Minibinder mutations against a TIGR04255 family protein

The target is a TIGR04255 family protein from Cyanophyceae.

Target sequence: MAKAVFEKAPLTEVVCGVEFNAPNFSSVHFGMYWQKVLERFPMPPLDRSPIGEMPILSLMPQLRRVWFQSQDQKKLVQLQADRFLYNWRKLAENDRYPHFQEVYQEFEREWAVFQEWWDEIGKVQQIPLNVPGVEFSFRALQPLRYELTYINQIDASFGWTNSSDHRKIFNFLGRDWEGCRVGKPGLHNTNLEFVLPDGLGTLGVAISQAMKLEDETALLFCELTARSPDARVNLQEWFKAANKNIVQTFIDLLQEDIKREWDLKWLEP

Starting binder sequence: SRKDYKGEIARLQPKYAKDGVVVIEATLLDPDGEPLRRYEVRVQPDPSSPDPNDLVIDVTGDETDEEDVELIKAAIRLFMTDN

Backbone model:
């Protein structure tokens, strides 16, 4: 499959994720993990709301999601009891996307560090409890599913200011509203859900309107998320295939003129 | 609200329309892109005005911030009118 890159890219974030089961994960593990990765993620950790379903009634406290950020804050690990995420983020206008191979290699390294750390503390902390009929043992971390997300922010510099511009960006969305009795829609959001080939899972595309509040400028989010059905496919093979499907689908949804406007380059036909 | 609690981006999601009122969820994101506050926005034409650009916009939430409300109304007017 051909590689493609946009020299003028609306891409602002890439997130690699693994959902996992880690028995006995607790709040103290966040601090222990941070000490392991402190040189690469020295910024003070930030607490966030957890991702995923919380039962309506829960007898156990729900742990938070914690951000561990690099010094320049462009890279971060997000950790919660059942998810490990690695992000690249564009923070300044002139920040360049390092491309998927570099983001994935860093994610794979950090995921390996987390798994090795979990295994190491399990071997050291196999402390039997003297409670009759109860046995506690270390259980290895079990990956359950993979996720890859691309987040694009499309503003006037990329050719979008309102719903009349949807059709200029995307080949499947919007129309010429000039002849419409009631004019153009004020808000036009769309969600697409695809079943990926080869049992790879699903690909969701979410396009939604937003506004920057500081200067009241219009934004269009375009988020593409691939989710595996399980973790039986090799990690690297799945992420390579997911990336190929995300990039190709995004390109397939764009008008031909926009590919030129955003300076699309084919690196490997 | 204080500047360090101010939303940076409002994402707008239409939810439904009933009895001439459009209901929109406005999610404010902080500078890190994390959800900060959510508001329900109710939009309808002003029944006392023949101008379709004259809107009545009602913004509610569990705890409202007047600055947020005014900025959300500005977003709705930007997108829902021809002004």
């Amino acid at each position: 499959m051909a590689k493609a890159v946009f020299e003028k890219a609306p891409l602002t974030e890439v997130v690699c994720g693994v959902e996992f089961n880690a028995p006995n994960f607790s709040s103290v593990h966040f601090g222990m993990y941070w000490q392991k990765v402190l040189e690469r993620f020295p910024m003070p950790p930030l607490d966030r709301s957890p991702i995923g379903e919380m039962p309506i009634l829960s007898l156990m406290p729900q742990l938070r999601r914690v951000w561990f950020q690099s010094q320049d804050q462009k890279k971060l690990v997000q950790l919660q009891a059942d998810r490990f995420l690695y992000n690249w983020r564009k923070l300044a206008e002139n920040d360049r996307y390092p491309h998927f191979q570099e983001v994935y290699q860093e994610f794979e390294r950090e995921w390996a560090v987390f798994q090795e750390w979990w295994d190491e503390i399990g071997k050291v902390q196999q402390i039997p409890l003297n409670v009759p009929g109860v046995e506690f043992s270390f259980r290895a971390l079990q990956p359950l599913r993979y996720e890859l997300t691309y987040i694009n922010q499309i503003d006037a510099s990329f050719g979008w200011t309102n719903s009349s511009d949807h059709r200029k960006i995307f080949n499947f969305l919007g129309r010429d509203w000039e002849g419409c009795r009631v004019g153009k829609p004020g808000l036009h959001n769309t969600n697409l859900e695809f079943v990926l080939p080869d049992g790879l899972g699903t690909l969701g595309v979410a396009i939604s309107q937003a506004m920057k509040l500081e200067d009241e400028t219009a934004l269009l989010f375009c988020e593409l998320t691939a989710r595996s059905p399980d973790a039986r496919v090799n990690l690297q093979e799945w992420f390579k295939a997911a990336n190929k499907n995300i990039v190709q689908t995004f390109i397939d949804l764009l008008q031909e003129d926009i590919k030129r406007e955003w300076d699309l380059k084919w690196l490997e036909p | 609200s204080r500047k360090d609690y101010k939303g940076e981006i409002a994402r707008l999601q239409p939810k439904y329309a009933k009895d001439g009122v459009v209901v929109i969820e406005a999610t404010l994101l902080d500078p890190d892109g994390e959800p900060l506050r959510r508001y329900e926005v109710r939009v309808q034409p002003d029944p006392s005005s023949p101008d379709p650009n004259d809107l009545v916009i009602d913004v509610t939430g569990d705890e409202t911030d007047e600055e947020d409300v005014e900025l959300i109304k500005a977003a709705i007017r930007l997108f829902m009118t021809d002004n």

The structures and binding effects described here are computed, and only experiments could confirm them.

1. What does D82H do to the starting design, the first incumbent, whose loop residue Asp82 only grazes the target's Lys184? Predicted binding is essentially unchanged, so the incumbent stays. The histidine makes an equally faint contact, now with the target's Gly183, and the binder's Leu71 comes to rest against the target's Glu216. Position 82 probably lies too far toward the rim of the interface for its negative charge to count for much.

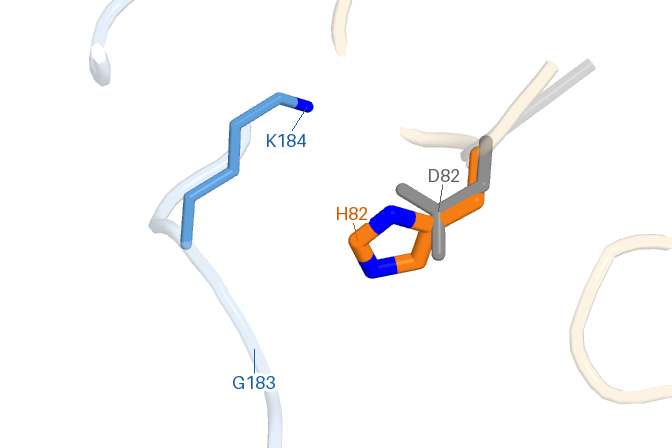
D82H is shown beside the target's Gly183 and Lys184, with the old side chain in gray, the new one in orange and target residues in blue. In every panel, a dashed line is a polar contact in that particular model; only those that persist from model to model count as bonds in the text.

2. Phe79, in the binder's first helix, nestles against the target's Trp160, Leu187, Ala210 and Ala218. How does F79Q fare? This mutant is expected to be a weaker binder than the incumbent and is set aside. Glutamine gives up those contacts, instead forming a hydrogen bond with the target's Gln209 and touching its Met211. The likely explanation is that a polar amide, even with a bonding partner, cannot make up for an aromatic ring covering a hydrophobic patch.

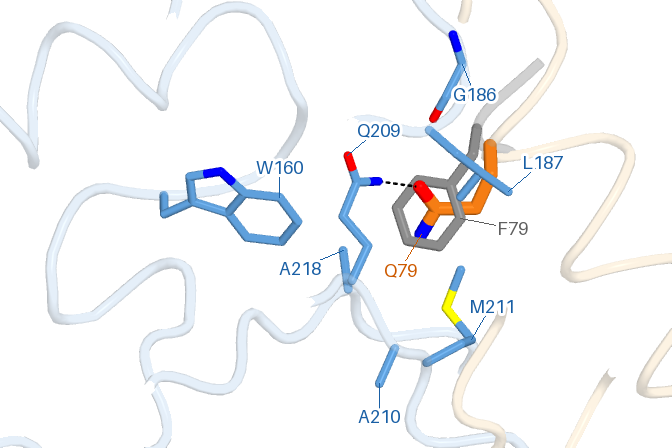
F79Q is shown with the target's Trp160, Leu187, Gln209, Ala210, Met211 and Ala218.

3. On the binder's first strand, Arg11 forms a salt bridge with the target's Glu223, hydrogen-bonds to its Ser208 and lies against its Ala210 and Phe221. The binder's loop residue Glu34 pairs with the target's Arg65 and touches its Arg48 and Trp67. What follows from R11M+E34H? The pair is predicted to impair binding and is not kept. Methionine touches the target's Ser208 and Phe221 without either polar bond, while histidine meets the target's Ile51. Nearby, the binder's Asp30 picks up the salt bridge to the target's Arg65, and binder residues Pro31 and Asp32 also gain contacts. However, the binder's Ile9 parts from the target's Lys212 and Leu219, and the binder's Ala10 from the target's Leu213. Lost charge pairing and looser strand packing could both contribute, but neither mutation can be blamed individually.

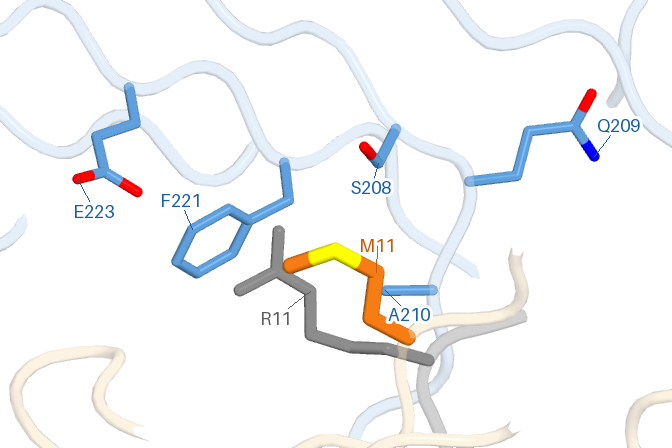
R11M is shown with the target's Ser208, Gln209, Ala210, Phe221 and Glu223.

4. Ala10, also on the binder's first strand, shares a backbone hydrogen bond with the target's Met211 and touches its Leu213. What is the effect of A10G? The mutation is predicted to impair binding, and alanine stays. Glycine preserves the backbone bond but no longer reaches the leucine. Removing the methyl group probably costs hydrophobic contact, and glycine's flexibility may also make the strand less stable.

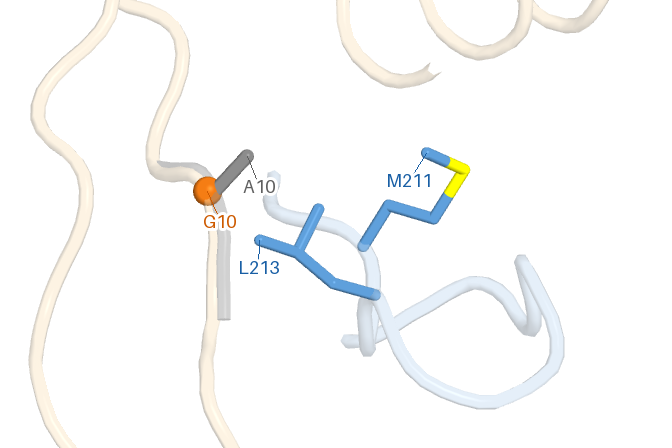
A10G is shown with the target's Met211 and Leu213.

5. What happens with F79E, which replaces the binder's ring next to the target's Trp160, Leu187, Ala210 and Ala218? The result is expected to be a much weaker binder, so the incumbent stands. No reliable bound arrangement emerges, leaving the glutamate's contacts unknown. Burying a charge among nonpolar side chains is costly, which plausibly explains why the predicted penalty exceeds that of the similarly shaped but neutral glutamine.

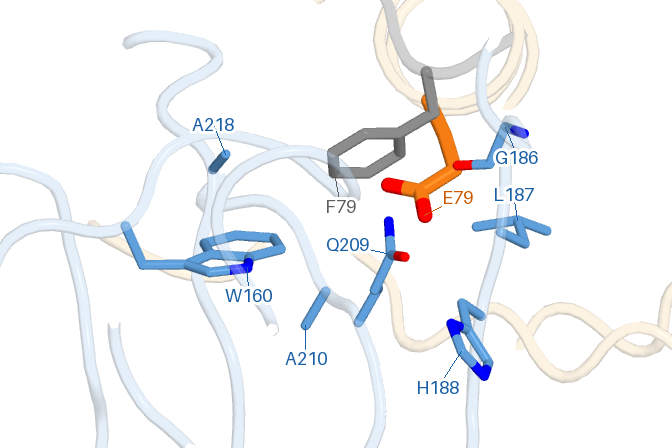
F79E is laid onto the incumbent's pose, near target residues including Trp160, Leu187, Ala210 and Ala218.

6. The binder's Pro14, on the first strand, leans on the target's Leu187, part of the same hydrophobic patch that the binder's Phe79 covers. How does P14Q+F79I compare with the incumbent? Together these mutations are predicted to impair binding severely, and both are dropped. The mutant cannot be placed on the target with confidence. Isoleucine, though hydrophobic, may lack the ring's reach and shape, and glutamine may suit the neighboring leucine less well than proline does. Their shares of the loss cannot be separated.

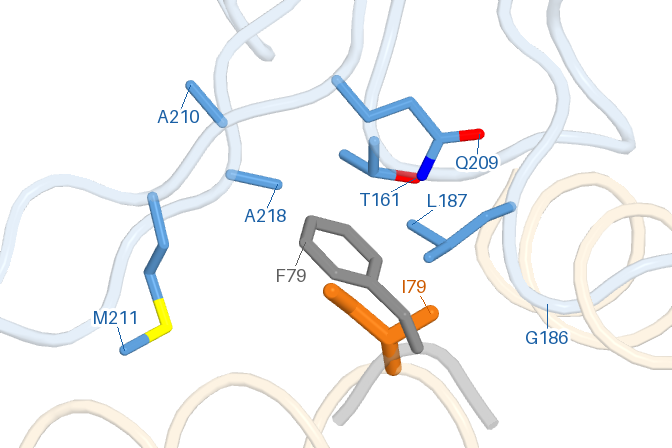
F79I is superimposed on the incumbent's pose, near target residues including Leu187, Ala210, Met211 and Ala218.

7. Leu12, on the binder's first strand, touches the target's Leu187, while its backbone hydrogen-bonds to the target's Asn189 and Gln209. Where does L12N leave the design? It is expected to be a far weaker binder, and leucine is retained. The modelled complex is too uncertain to assign new contacts. Asparagine is close to leucine in size, but it is polar and less at home in a strand, so it may undermine both the hydrophobic contact and the backbone pairing.

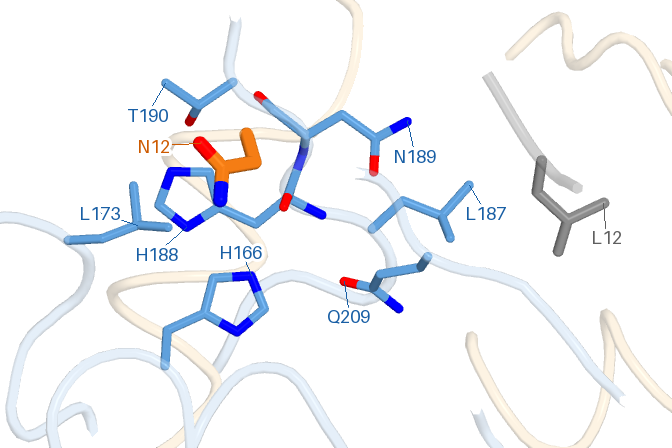
L12N is laid onto the incumbent's pose, near target residues including Leu187, His188, Asn189 and Gln209.

8. The binder's Ala10 bonds through its backbone to the target's Met211 and sits against its Leu213. What does A10I do? It is predicted to improve binding greatly, and this mutant becomes the incumbent. Isoleucine keeps the same partners, while the binder's Arg11 loses its hydrogen bond to the target's Ser208. With no new partner to account for the gain, the probable cause is a fuller fit against the target's leucine, helped by the preference of beta-branched residues for strands. That reading agrees with the loss predicted for glycine.

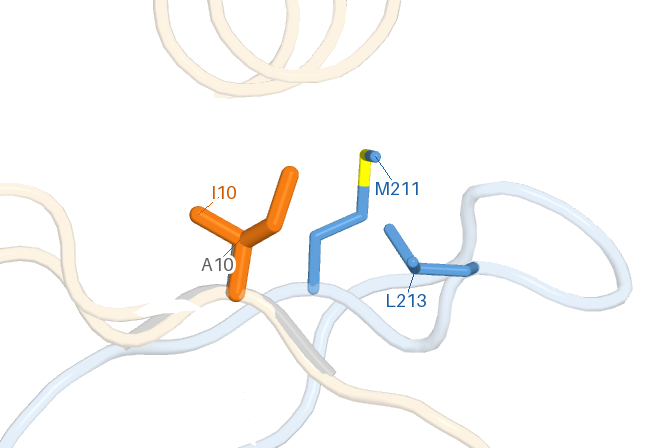
A10I is shown with the target's Met211 and Leu213.

9. In the incumbent carrying A10I, Pro14 rests against the target's Leu187 and Asn189. How does P14L change things? The mutant is expected to be a weaker binder, so proline stays. The new leucine's backbone hydrogen-bonds to the target's Asn189, but the proline's packing is gone, as is the bond from the binder's Gln13 to that same asparagine. Proline's compact, rigid ring may hold this stretch in a shape that a larger hydrophobic side chain does not reproduce.

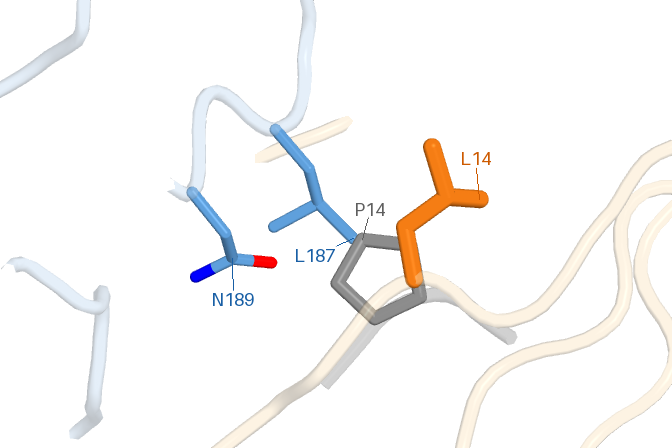
P14L is shown with the target's Leu187 and Asn189.

10. What comes of L12Y, given that the binder's Leu12 touches the target's Leu187 and bonds through its backbone to the target's Asn189 and Gln209? The mutation is predicted to impair binding sharply and is discarded. Tyrosine keeps those interactions and also reaches the target's Ala210. The binder's Arg11 regains its bond to the target's Ser208, and the binder's Phe79 meets the target's Gly186. Against this, the binder's Ile9 loses the target's Leu219, and the binder's Leu78 loses the target's Met211 and Ala218. The bulky ring may wedge neighboring surfaces apart. Taken with L12N, this suggests that both size and nonpolar character matter here.

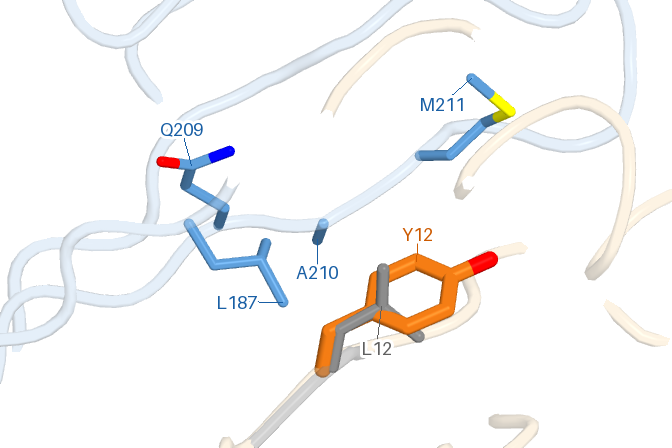
L12Y is shown with the target's Leu187, Gln209, Ala210 and Met211.

11. The binder's Glu8, in a loop, and its Leu71, in the first helix, both touch the target's Leu213, with the glutamate adding a backbone hydrogen bond to it. What is the result of E8M+L71D? This mutant is expected to be a stronger binder, and both mutations join A10I in the incumbent. The new residues still touch the target's Leu213, and the backbone bond persists. The aspartate, though, sits near the like-charged Glu216 of the target, and the binder's Gln13 loses its bond to the target's Asn189. These contacts do not explain the gain. Methionine may be a better neighbor for leucine, but neither mutation is tested alone.

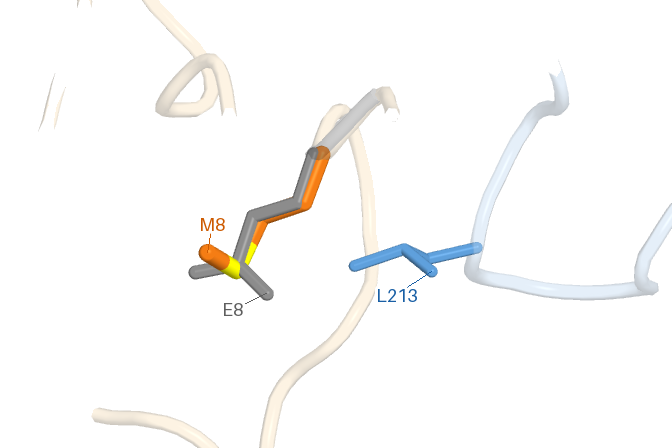
E8M is shown with the target's Leu213.

12. The binder's Asp82 still only brushes the target's Lys184. How does D82N fare? It is expected to bind about as well as the incumbent and is not adopted. Asparagine makes the same glancing contact. Elsewhere, the binder's Gln13 recovers its bond to the target's Asn189, and the binder's Met80 touches the target's Leu187, with no evident benefit. As with histidine, this peripheral position seems indifferent to losing its charge.

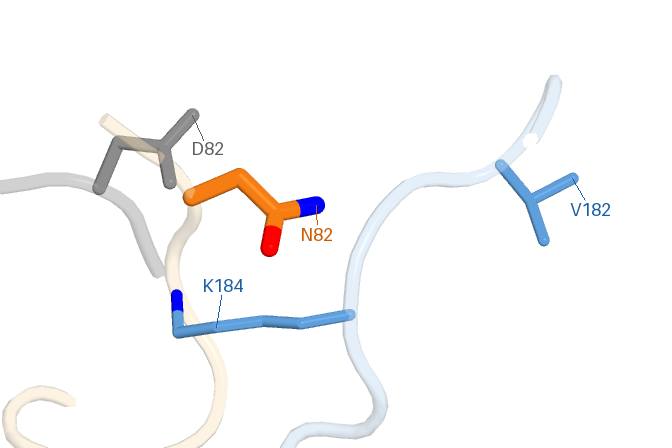
D82N is shown with the target's Val182 and Lys184.

13. Tyr5, in the binder's N-terminal loop, lies against the target's Leu213. What does Y5R bring? It is predicted to improve binding and is carried into the new incumbent. Arginine keeps the leucine contact, and the binder's Gln13 again bonds to the target's Asn189, although that bond also returned with D82N to no clear effect. A positive charge may suit a stretch of the target bearing Glu214 and Glu216. No salt bridge from the new arginine is modelled, however, so this explanation is tentative.

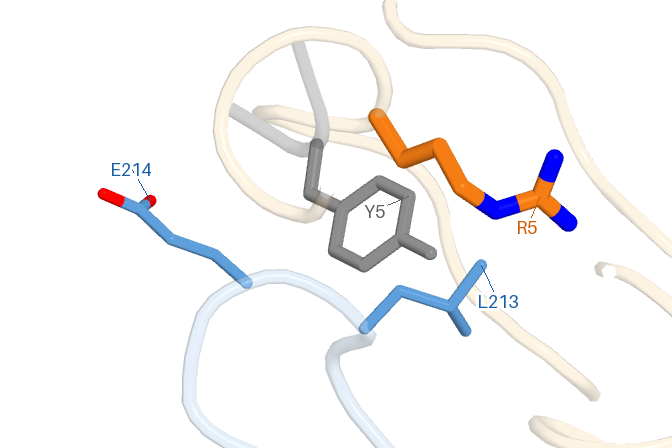
Y5R is shown with the target's Leu213 and Glu214.

14. The binder's Ile10 pairs its backbone with the target's Met211 and presses against the target's Leu213. How does I10W compare? The mutant is expected to be a weaker binder than the incumbent, so isoleucine remains. Tryptophan keeps both interactions, and the contacts alone do not account for the drop. Its broad ring probably fits less neatly here. Alongside glycine and alanine, this points to a preference for a medium-sized, branched side chain.

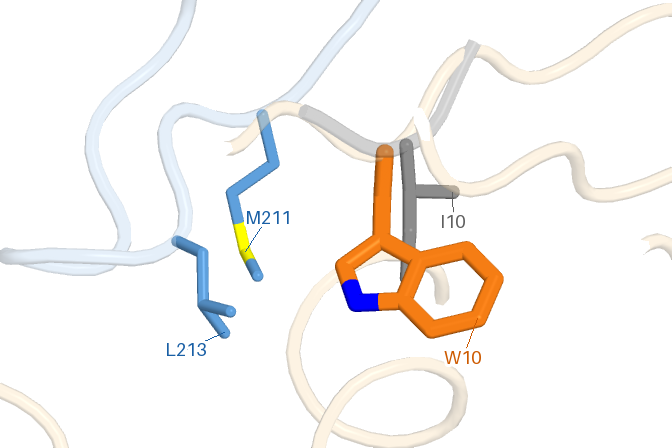
I10W is shown with the target's Met211 and Leu213.

The best design in the series carries Y5R+E8M+A10I+L71D. It is expected to be a much stronger binder than the starting design, and its interface is modelled with confidence.

Final binder sequence: SRKDRKGMIIRLQPKYAKDGVVVIEATLLDPDGEPLRRYEVRVQPDPSSPDPNDLVIDVTGDETDEEDVEDIKAAIRLFMTDN

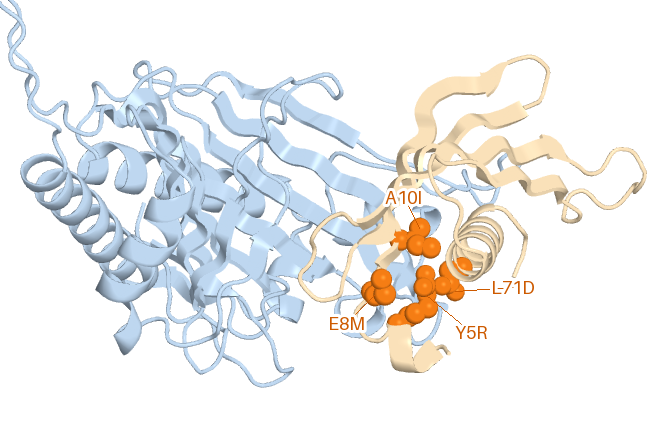
The whole final complex is shown with the target in pale blue, the binder in pale orange and the side chains that differ from the start as orange spheres.

Against this target, the predictions favor a binder whose backbone pairs with the target's Gln209, Met211 and Leu213, supported by closely fitting hydrophobic side chains. The clearest preferences in the binder are isoleucine at position 10 beside the target's Leu213, leucine at 12 and proline at 14 against the target's Leu187, and phenylalanine at 79 over the target's Trp160, Leu187, Ala210 and Ala218.

Around that core, the favored design matches charges. Its Arg11 pairs with the target's Glu223, and its acidic loop of Asp30, Asp32 and Glu34 faces the target's Arg48, Arg65 and Arg89, though none of these pairings is tested alone. Arginine is preferred to tyrosine at binder position 5, the binder's Met8 and Asp71 are supported only as a pair, and position 82 appears tolerant. The predictions argue against polar or charged replacements at binder position 79, a small polar or bulky aromatic residue at 12, leucine at 14, and either glycine or tryptophan at 10.